A Methionine- and Alanine-Rich Helical Surface as an Antibody Epitope

A helical surface rich in methionine and alanine sets an antibody an awkward problem. Methionine offers flexible, greasy bulk, but alanine offers little to hold, so much of the grip must come from well-fitted nonpolar contact. This surface also carries a phenylalanine, prolines, a lysine and acidic residues, so a binder must match charges of both signs without leaving them buried and unpaired. The target here was an EthD domain-containing protein from Nocardioides, and the binder was an antibody Fv made of a VH and a VL chain. Both the structures and the binding effects described below were computed, not measured. Residues are numbered sequentially along each chain as shown.

Target sequence: MFRLTVQYDVPSDPATFDTQYFSQHVPLCASIPGLQATTFSKPRVVGPGTAPYLVAELDFEDVDSFKAAMASPEMGAVAADADTLPAGRVMFTGQLSDG
Starting binder: VH: EVQLVQSGPELKKPGASVKVSCKASGYTSTIGVINWVRQAPGQGLEWMGWILLYDGDPTYADDFKGRFVFSLDTSVSTAYLQISSLKAEDTAVYYCEREDRYPNWGQGTLVTVSS VL: DIQVTQSPSSLSASVGDRVTITCITSTDSGKNLNWYQQKPGKVPKLLISGASNLQPGVPSRFSGSGSGTDFTLTISSLQPEDVATYYCLQYKETPRTFGQGTKVEIK

This is the structural model for those sequences.
């Protein structure tokens, strides 16, 4: 599995963010080519430090499936919609392994 | 809106090299690719491959493995297509294209290879 | 590789006619098919993405339909400015593949 992780900063208005994110943004993700799984969490910090407000994990079979998705108009639409969300974000990718 | 501006036309002899540039302006994200598309005179469109914006990793269609090299220079928001050992059959218009937020084509770069 | 067969290769029609162009892919391509218009001497322009999603600024006489292996571009009432070559592109798999093109002319 190859994973795209998206971490959102704490929004100034979490209710507005949640409504837009789950009613508008998340449905667009269903069209991404090759997307195997999408999971969401609202993490809490363990110990000192801060946690993101929301973490999305998008899983693909392999890096080639992810690259095909990155080139798709569907991923472009998801990225454009994400730019309208009222929170900053950071994104990163990785190959999943057993450890 | 992302605009793609390509370098001007090139006239080359067989065996020479050429480097076509494709500069992005306006909105730019790290999600997406730059596609390269060839159109020989009087012919249809041919997908050559792409380069990923987030890590610069190129993918080539089989007919374009070897003499064709894609690259990025993120410091100037520019993608490059380099063709080495030019042949007469390389005569074509070369387009760059991006499908992230606003699908857009460069204006095309005519490369003419003649003896 | 997914092969894309576009038909017809050319057509002539009168202003106001309904024009239909088809693309058939060799393997199930879902809805991962784009349509492009290339007017003489111009760069290609995306008309329809994802088989049926009309791009902003494209006249409503253009529509796309289909999924799987059979896809159709329709011009409901051909206009003089629609003289162009039309291409489909599958993006289900790498390498991406264009259809051979359909040249549309006015009688």
């Amino acid at each position: 599995m190859f994973r795209l992780t998206v971490q959102y900063d704490v929004p100034s208005d979490p209710a507005t963010f949640d409504t837009q994110y789950f009613s508008q943004h998340v449905p667009l993700c269903a069209s991404i080519p090759g997307l195997q799984a999408t999971t969401f969490s609202k993490p809490r910090v363990v110990g000192p430090g801060t946690a993101p407000y929301l973490v999305a994990e998008l899983d693909f079979e392999d890096v080639d499936s992810f690259k095909a998705a990155m080139a798709s108009p569907e991923m472009g639409a998801v990225a454009a919609d994400a730019d309208t969300l009222p929170a900053g974000r950071v994104m990163f990718t990785g190959q999943l392994s057993d450890g | 809106e992302v605009q793609l501006v390509q370098s001007g036309p090139e006239l080359k002899k067989p065996g020479a090299s050429v480097k076509v540039s494709c500069k992005a302006s306006g909105y730019t994200s790290t999600i997406g690719v730059i596609n390269w598309v060839r159109q020989a005179p009087g012919q249809g469109l041919e997908w050559m491959g792409w380069i990923l914006l987030y890590d610069g990793d190129p993918t080539y269609a089989d007919d374009f493995k070897g003499r064709f090299v894609f690259s990025l220079d993120t410091s100037v928001s520019t993608a490059y297509l380099q063709i080495s050992s030019l042949k007469a059959e390389d005569t074509a218009v070369y387009y760059c294209e991006r499908e992230d937020r606003y699908p857009n084509w460069g204006q095309g770069t005519l490369v003419t290879v003649s003896s | 590789d997914i092969q894309v067969t576009q038909s017809p290769s050319s057509l002539s029609a009168s202003v106001g006619d309904r024009v239909t162009i088809t693309c058939i892919t060799s393997t199930d391509s879902g809805k991962n098919l784009n349509w492009y218009q290339q007017k003489p001497g111009k760069v290609p322009k995306l008309l329809i993405s994802g088989a049926s999603n009309l791009q902003p600024g494209v006249p409503s006489r253009f529509s796309g339909s289909g999924s799987g292996t059979d896809f159709t571009l329709t011009i409901s009432s051909l206009q003089p400015e629609d003289v162009a070559t039309y291409y489909c592109l599958q993006y289900k798999e790498t390498p991406r593949t264009f259809g051979q093109g359909t040249k549309v002319e006015i009688k």

In the starting model, VH covered most of the helical surface. Ile31 in CDR-H1 lay against target Met70, Ala79 and Met91, and Val33 against Ala71. In CDR-H2, Trp50 covered Ala68 and Ala71, Leu52 met Lys67 and Met70, Tyr54 met Phe66, and Asp57 formed a salt bridge with Lys67. In CDR-H3, Glu99 touched Pro73 and Arg101 touched Ala80. From VL CDR-L3, Tyr91 contacted Ser72, Pro73 and Glu74 and hydrogen-bonded to Glu74, while the Arg96 side chain hydrogen-bonded to the backbone of Ala71. This design was the first incumbent.

The first round made the swap Y27F in VH CDR-H1, where Tyr27 had no steady contact with the target. With Y27F, the binder may well have bound the target just as before, and the incumbent stayed. Phe27 had no steady contact either, so losing a hydroxyl there probably mattered little.

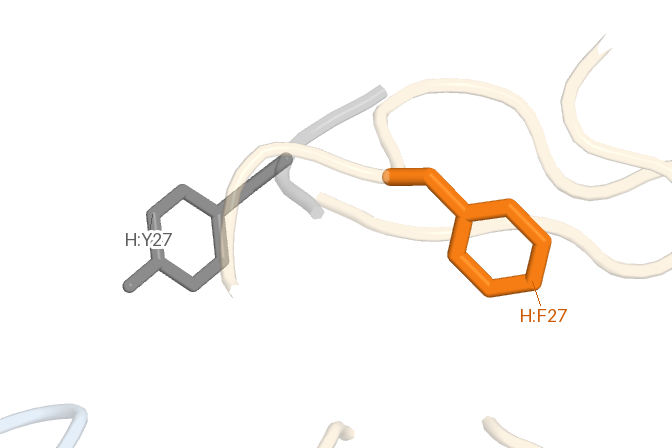
VH Y27F, with the old side chain in gray and the new one in orange, the old binder being laid onto the new pose; target residues, blue in these close-ups, are absent because none lies close enough to draw. The close-ups each come from a single predicted structure, whose polar contacts are dashed; some don't hold up in repeat predictions, and the text doesn't count them.

The second round joined two VH swaps, Y54N/R101S. Tyr54 had rested on target Phe66 and Arg101 on Ala80. According to the prediction, the Y54N/R101S variant bound the target worse than the incumbent, which was kept. Neither new side chain was placed reliably enough to read its contacts. Both swaps removed bulk, a plausible cause, but their effects cannot be separated.

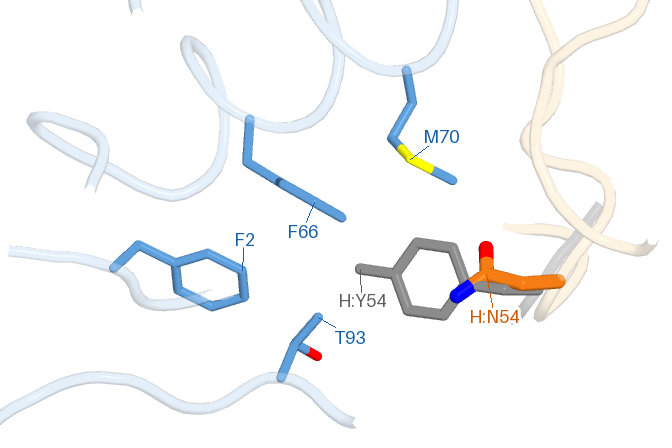
VH Y54N, shown with target Phe2, Phe66, Met70 and Thr93.

The third round returned to the same CDR-H2 tyrosine, over target Phe66, with Y54W in VH. The interface with the target after Y54W was plausibly as stable as before, and the incumbent remained. Trp54 still covered Phe66, which suggests that either aromatic side chain could serve there.

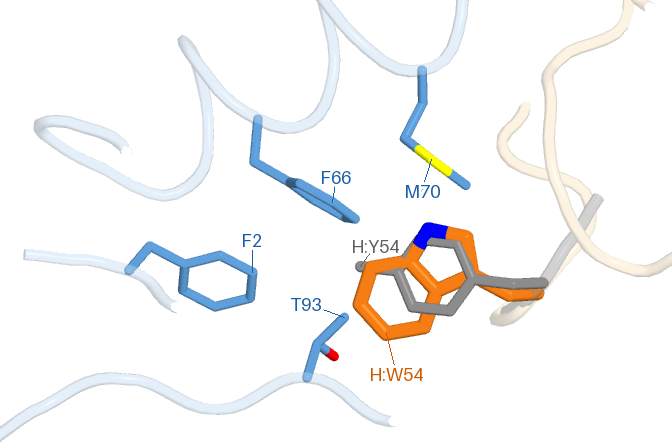
VH Y54W, shown with target Phe2, Phe66, Met70 and Thr93.

The fourth round combined Y27R/D57Q in VH. Tyr27 had no steady contact, whereas Asp57 paired with target Lys67. With Y27R/D57Q, the binder may well have bound the target less avidly, so the incumbent stood. The new contacts could not be read with confidence. Glutamine carries no charge to pair with lysine, which may explain part of the loss, though the arginine at 27 could also have contributed.

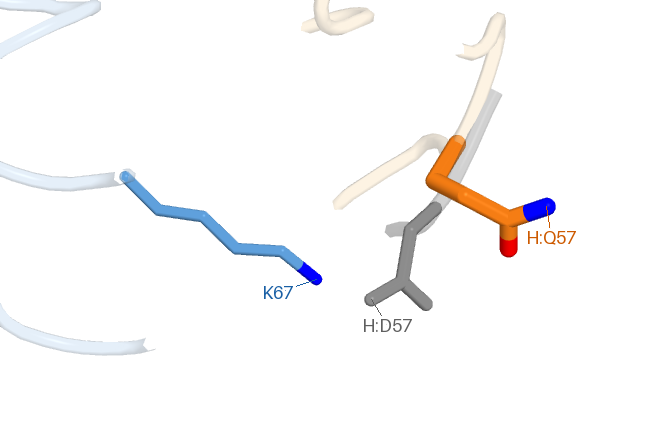
VH D57Q, shown with target Lys67.

The fifth round paired L52Y in VH CDR-H2 with N34D in VL CDR-L1. Leu52 had sat against target Lys67 and Met70, while Asn34 only grazed Pro73. According to the prediction, the L52Y/N34D variant bound the target far worse than the incumbent, which was retained. Neither replacement had a dependable placement. A bulky, polar-tipped ring may have suited the leucine's site poorly, but the added acid in VL leaves the cause open.

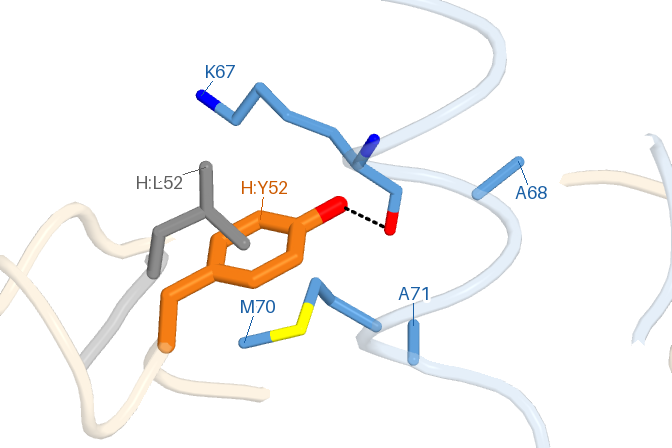
VH L52Y, shown with target Lys67, Ala68, Met70 and Ala71.

The sixth round tried L52M in VH, again replacing the leucine that met target Lys67 and Met70. The interface with the target after L52M was plausibly more stable, and this variant became the incumbent. Met52 touched the same two residues, while VL Asn32 gained contact with Pro33. Methionine's flexibility may have helped it fit, although the contacts at position 52 do not themselves explain the gain.

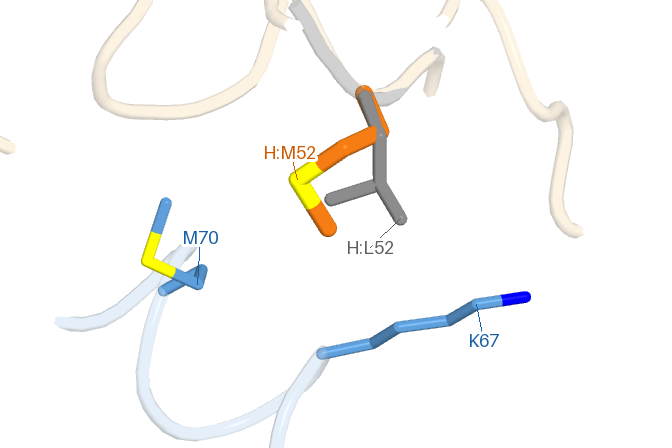
VH L52M, shown with target Lys67 and Met70.

The seventh round made the swap M52F in VH, at the residue now resting on target Lys67 and Met70. With M52F, the binder may well have bound the target less avidly, and the incumbent held. Phe52 kept both contacts, and VH Asp55 gained a salt bridge with Lys67. Yet Ile31 lost Ala79, Trp50 lost Lys67 and Tyr54 lost Met70. The stiffer ring probably fitted less well among its neighbors.

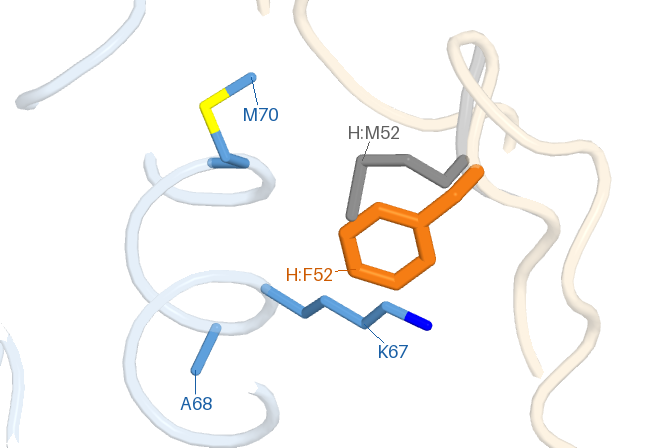
VH M52F, shown with target Lys67, Ala68 and Met70.

The eighth round joined two CDR-L3 swaps in VL, Y91S/R96T. Tyr91 had covered target Ser72, Pro73 and Glu74 and hydrogen-bonded to Glu74; the Arg96 side chain had hydrogen-bonded to the backbone of Ala71. According to the prediction, the Y91S/R96T variant bound the target far worse than the incumbent, which stayed in place. The new side chains could not be positioned with confidence. Both were much smaller, a likely reason for the loss, but their shares remain unknown.

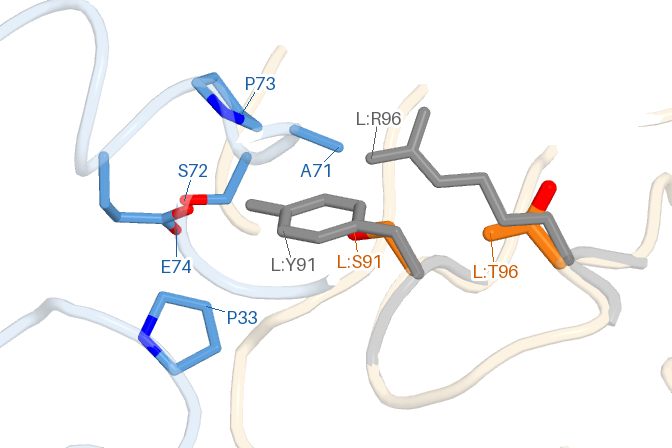
VL Y91S/R96T, laid onto the earlier design's pose and shown with target Pro33, Ala71, Ser72, Pro73 and Glu74.

The ninth round combined Y54T in VH with Y91R in VL. Tyr54 had touched target Phe66 and Met70; Tyr91 had the same contacts as in the previous round. The interface with the target after Y54T/Y91R was plausibly far less stable, so the incumbent was kept. Arg91 formed a salt bridge with Glu74, VL Ser49 and Asn53 gained hydrogen bonds to Glu74, and VH Glu99 touched Pro73. Against that, Thr54 only brushed Met70, VH Trp50 lost Ala68 and VL Asn32 lost Pro33. The new polar contacts evidently did not make up for the two lost aromatic rings, whose effects were not separated.

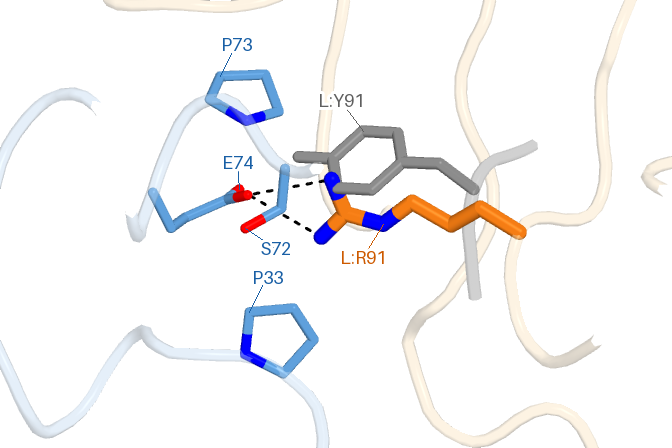
VL Y91R, shown with target Pro33, Ser72, Pro73 and Glu74.

The tenth round paired I31V in VH CDR-H1 with G50T in VL CDR-L2. Ile31 had lain against target Met70 and Ala79, while Gly50 was only marginally near Glu74. With I31V/G50T, the binder may well have bound the target less avidly, and the incumbent was unchanged. Val31 kept both contacts, Thr50 now met Glu74, and VL Asn32 hydrogen-bonded to Glu74 but left Pro33. VH Trp50 also lost Lys67. Valine's smaller size may have cost some nonpolar contact, but the pair does not show which swap mattered.

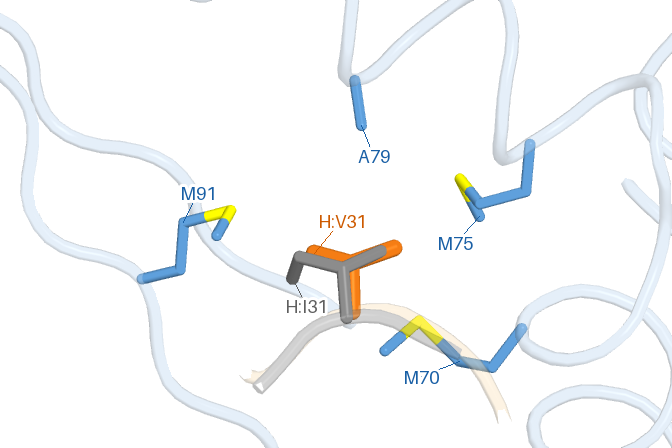
VH I31V, shown with target Met70, Met75, Ala79 and Met91.

The eleventh round joined T30A in VH CDR-H1 to N32E in VL CDR-L1. Thr30 had no steady target contact, and Asn32 rested on target Pro33. According to the prediction, the T30A/N32E variant bound the target better than the incumbent and took its place. Glu32 still met Pro33, and Ala30 came only marginally near Met70. VH Asp55 gained a salt bridge with Lys67, while Trp50 lost Lys67 and Ala68. That salt bridge may have helped, but it had also appeared with the weaker M52F, so it cannot be the whole explanation.

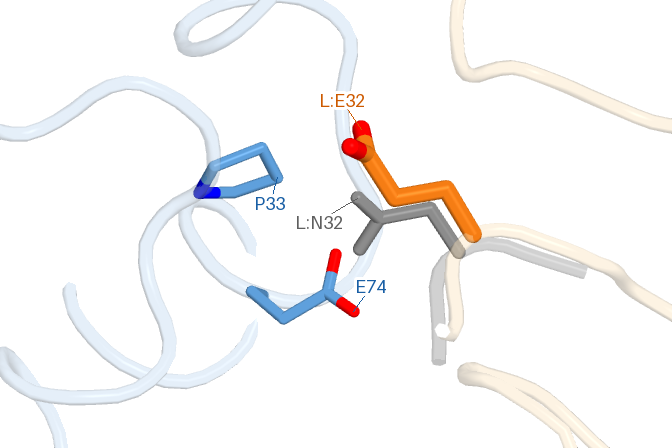
VL N32E, shown with target Pro33 and Glu74.

The twelfth round made two CDR-H2 swaps in VH, W50F/D57E. Trp50 had covered target Ala71, and Asp57 had paired with Lys67. The interface with the target after W50F/D57E was plausibly far less stable, leaving the incumbent in place. Phe50 touched Lys67 and Ala71, but Glu57 came only marginally near Lys67 and lost the salt bridge. The longer acid may have fitted the lysine less well, though the smaller ring at 50 could also have contributed.

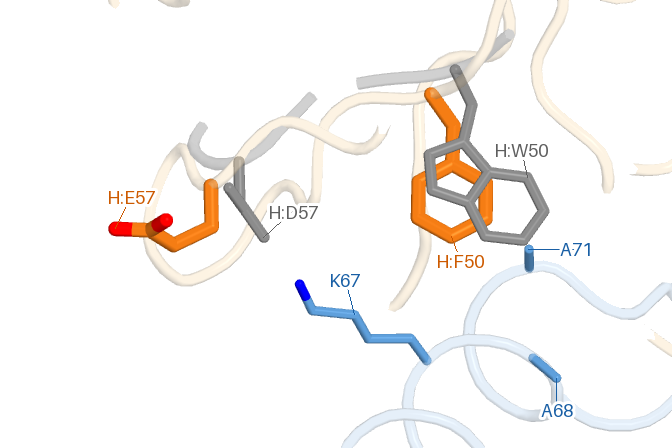
VH W50F/D57E, shown with target Lys67, Ala68 and Ala71.

The thirteenth round combined Y54W/R101I in VH. Tyr54 had met target Phe66 and Met70, and Arg101 had met Ala80. With Y54W/R101I, the binder may well have bound the target less avidly, and the incumbent stayed. Trp54 touched Phe66 and Thr93 but no longer Met70, and Ile101 had no steady contact. These losses fit the result, but the contacts do not assign it to either swap.

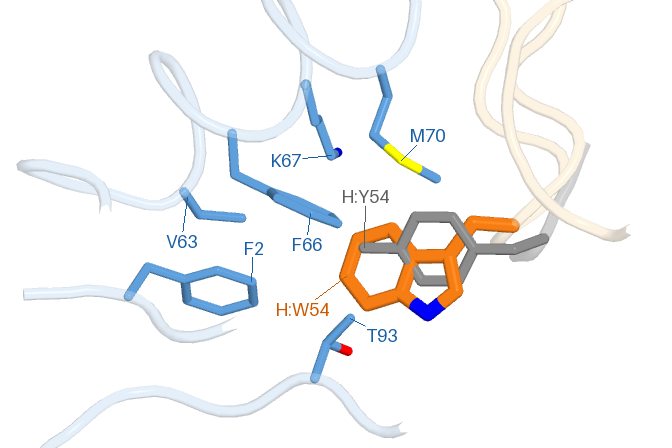
VH Y54W, shown with target Phe2, Val63, Phe66, Lys67, Met70 and Thr93.

The fourteenth round made two CDR-H3 swaps in VH, E99Y/R101L. Glu99 had been only marginally near target Pro73, while Arg101 had rested on Ala80. According to the prediction, the E99Y/R101L variant bound the target better than the incumbent and replaced it. Tyr99 covered Ala71, Ser72 and Pro73, whereas Leu101 had no steady contact. VH Tyr54 gained Lys67 and Asp100 gained Gly76, while VL Tyr91 lost Ser72. The broad new ring at 99 probably helped, but leucine's part was not isolated.

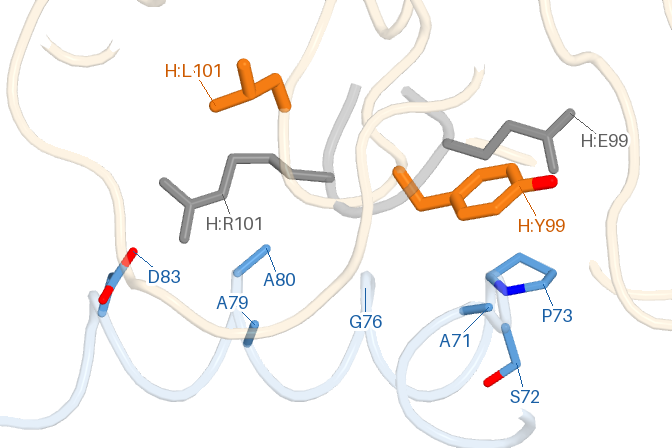
VH E99Y/R101L, shown with target Ala71, Ser72, Pro73, Gly76, Ala79, Ala80 and Asp83.

The fifteenth round made the swap Y91F in VL CDR-L3. Tyr91 now rested on target Pro73 and Glu74 and hydrogen-bonded to Glu74. The interface with the target after Y91F was plausibly far less stable, and the incumbent remained. Phe91 kept Pro73 but lost both interactions with Glu74. VH Tyr99 also lost Ala71 and Ser72, and Tyr54 exchanged Lys67 for contact and a hydrogen bond with Thr93. A backbone-to-backbone hydrogen bond between VH Gly32 and Met70 appeared as well. Since only a hydroxyl had been removed, its lost hydrogen bond was probably important.

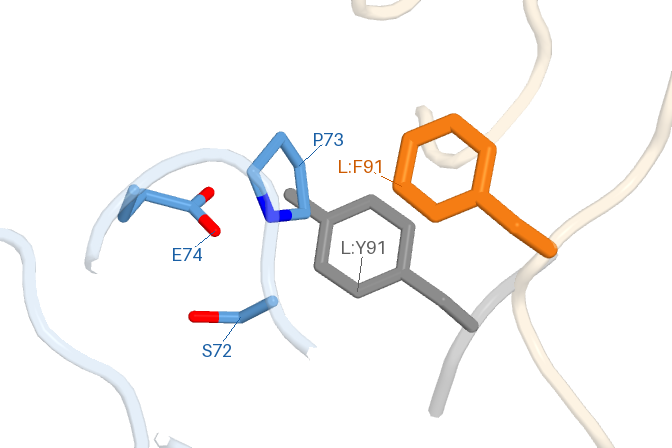
VL Y91F, shown with target Ser72, Pro73 and Glu74.

The sixteenth round joined I31M/Y99I in VH. Ile31 now touched target Met70, Met75, Ala79 and Met91, and Tyr99 covered Ala71, Ser72 and Pro73. With I31M/Y99I, the binder may well have bound the target less avidly, so the incumbent was kept. Met31 preserved all four contacts, but Ile99 only skimmed Ala71 and Pro73. Leu101 gained Ala80, while Tyr27 lost Asp83, Tyr54 lost Lys67 and Asp100 lost Gly76. Loss of the ring at 99 is a likely contributor, although Met31 was not tested alone.

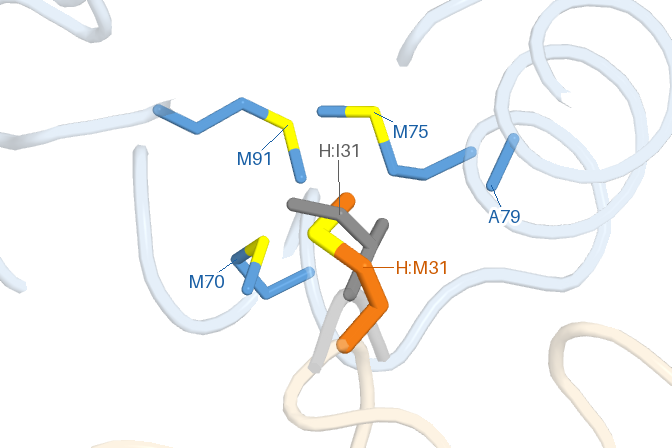
VH I31M, shown with target Met70, Met75, Ala79 and Met91.

The seventeenth round combined Y99V/D100G in VH CDR-H3. Tyr99 had the contacts just described, and Asp100 rested on target Gly76. According to the prediction, the Y99V/D100G variant bound the target worse than the incumbent, which stayed. Val99 kept Ser72 and Pro73 but lost Ala71; Gly100 was only marginally near Ser72 and Gly76. Leu101 gained Ala80, and Ile31 lost Met75. Less side-chain surface may explain the loss, with the two swaps unresolved.

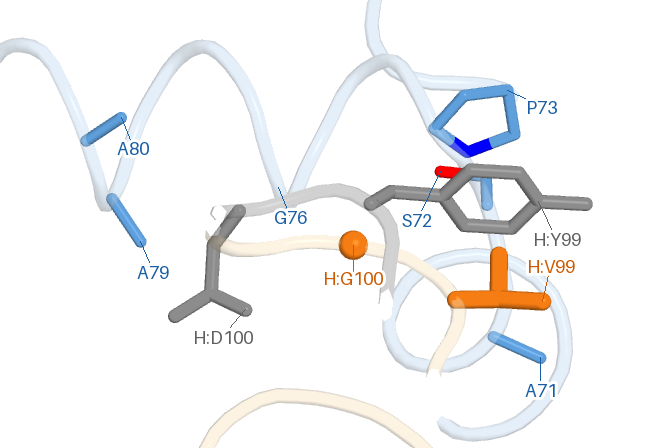
VH Y99V/D100G, shown with target Ala71, Ser72, Pro73, Gly76, Ala79 and Ala80.

The eighteenth round paired Y99S in VH with Y91M in VL. Tyr99 had covered target Ala71, Ser72 and Pro73; Tyr91 had met Pro73 and Glu74, with a hydrogen bond to Glu74. The interface with the target after Y99S/Y91M was plausibly far less stable, and the incumbent was retained. The modelled binding pose shifted, Ser99 had no steady contact, and Met91 was only marginally near Pro73. VH Ile31 lost Met91, Met52 lost Met70 and Tyr54 lost Lys67, while Gly32 and Tyr54 gained the same contacts as with Y91F. Losing two tyrosines probably weakened the anchoring, but their shares cannot be divided.

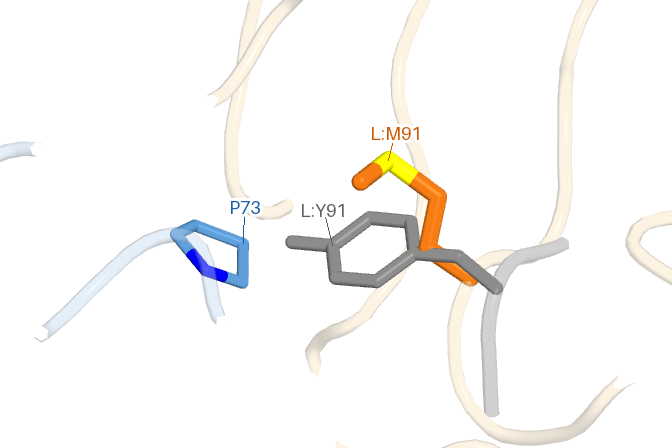
VL Y91M, with the old binder laid onto the new pose and target Pro73 shown.

The best design was therefore the one from the fourteenth round, carrying T30A, L52M, E99Y and R101L in VH and N32E in VL. It was predicted to bind far better than the starting binder, through an interface modelled with confidence.

Final binder: VH: EVQLVQSGPELKKPGASVKVSCKASGYTSAIGVINWVRQAPGQGLEWMGWIMLYDGDPTYADDFKGRFVFSLDTSVSTAYLQISSLKAEDTAVYYCERYDLYPNWGQGTLVTVSS VL: DIQVTQSPSSLSASVGDRVTITCITSTDSGKELNWYQQKPGKVPKLLISGASNLQPGVPSRFSGSGSGTDFTLTISSLQPEDVATYYCLQYKETPRTFGQGTKVEIK

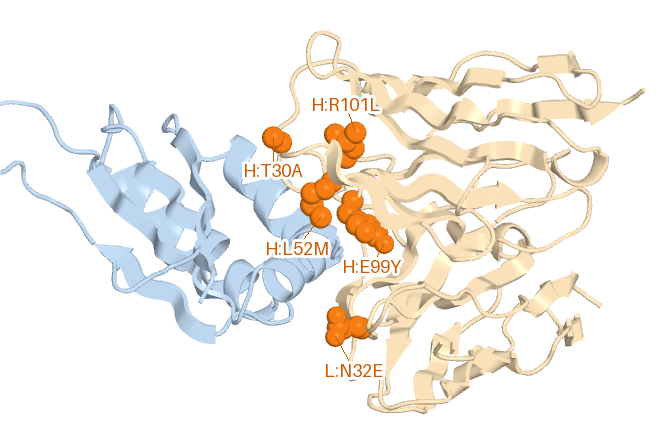
The whole final complex, with the target in pale blue, the binder in pale orange and the side chains that differ from the start as orange spheres.

The predictions favor a binder that meets this target with well-fitted nonpolar and aromatic side chains, backed by a few matched polar contacts. The clearest requirement is tyrosine at VL 91, which combines contact on Pro73 with a hydrogen bond to Glu74. Phenylalanine alone was predicted to be much worse, and serine, arginine and methionine each appeared in a much weaker pair. At VH 52, facing Lys67 and Met70, methionine was favored over leucine and phenylalanine; tyrosine fared badly, but only in a pair.

An aromatic residue looks best at VH 54, near Phe66. Tryptophan matched tyrosine when tested alone in the starting design, though it later appeared in a weaker pair, as did asparagine and threonine. Tyrosine is favored at VH 99, over Ala71, Ser72 and Pro73, since isoleucine, valine and serine all came in weaker pairs. Support is more tentative for keeping aspartate at VH 57 to pair with Lys67, tryptophan at VH 50 over Ala71, isoleucine at VH 31 among the methionines, and arginine at VL 96 to reach the backbone of Ala71, because their replacements were tested only alongside other swaps.

Alanine at VH 30 and glutamate at VL 32 were favored together, with neither singled out. VH 101 is also unsettled: serine and isoleucine came in weaker pairs, leucine in a stronger one. What the predictions advise against is removing the VL 91 hydroxyl, placing a stiff ring at VH 52, or trading broad aromatic contact for small or merely charged side chains. A new salt bridge or hydrogen bond did not reliably compensate for lost fit elsewhere.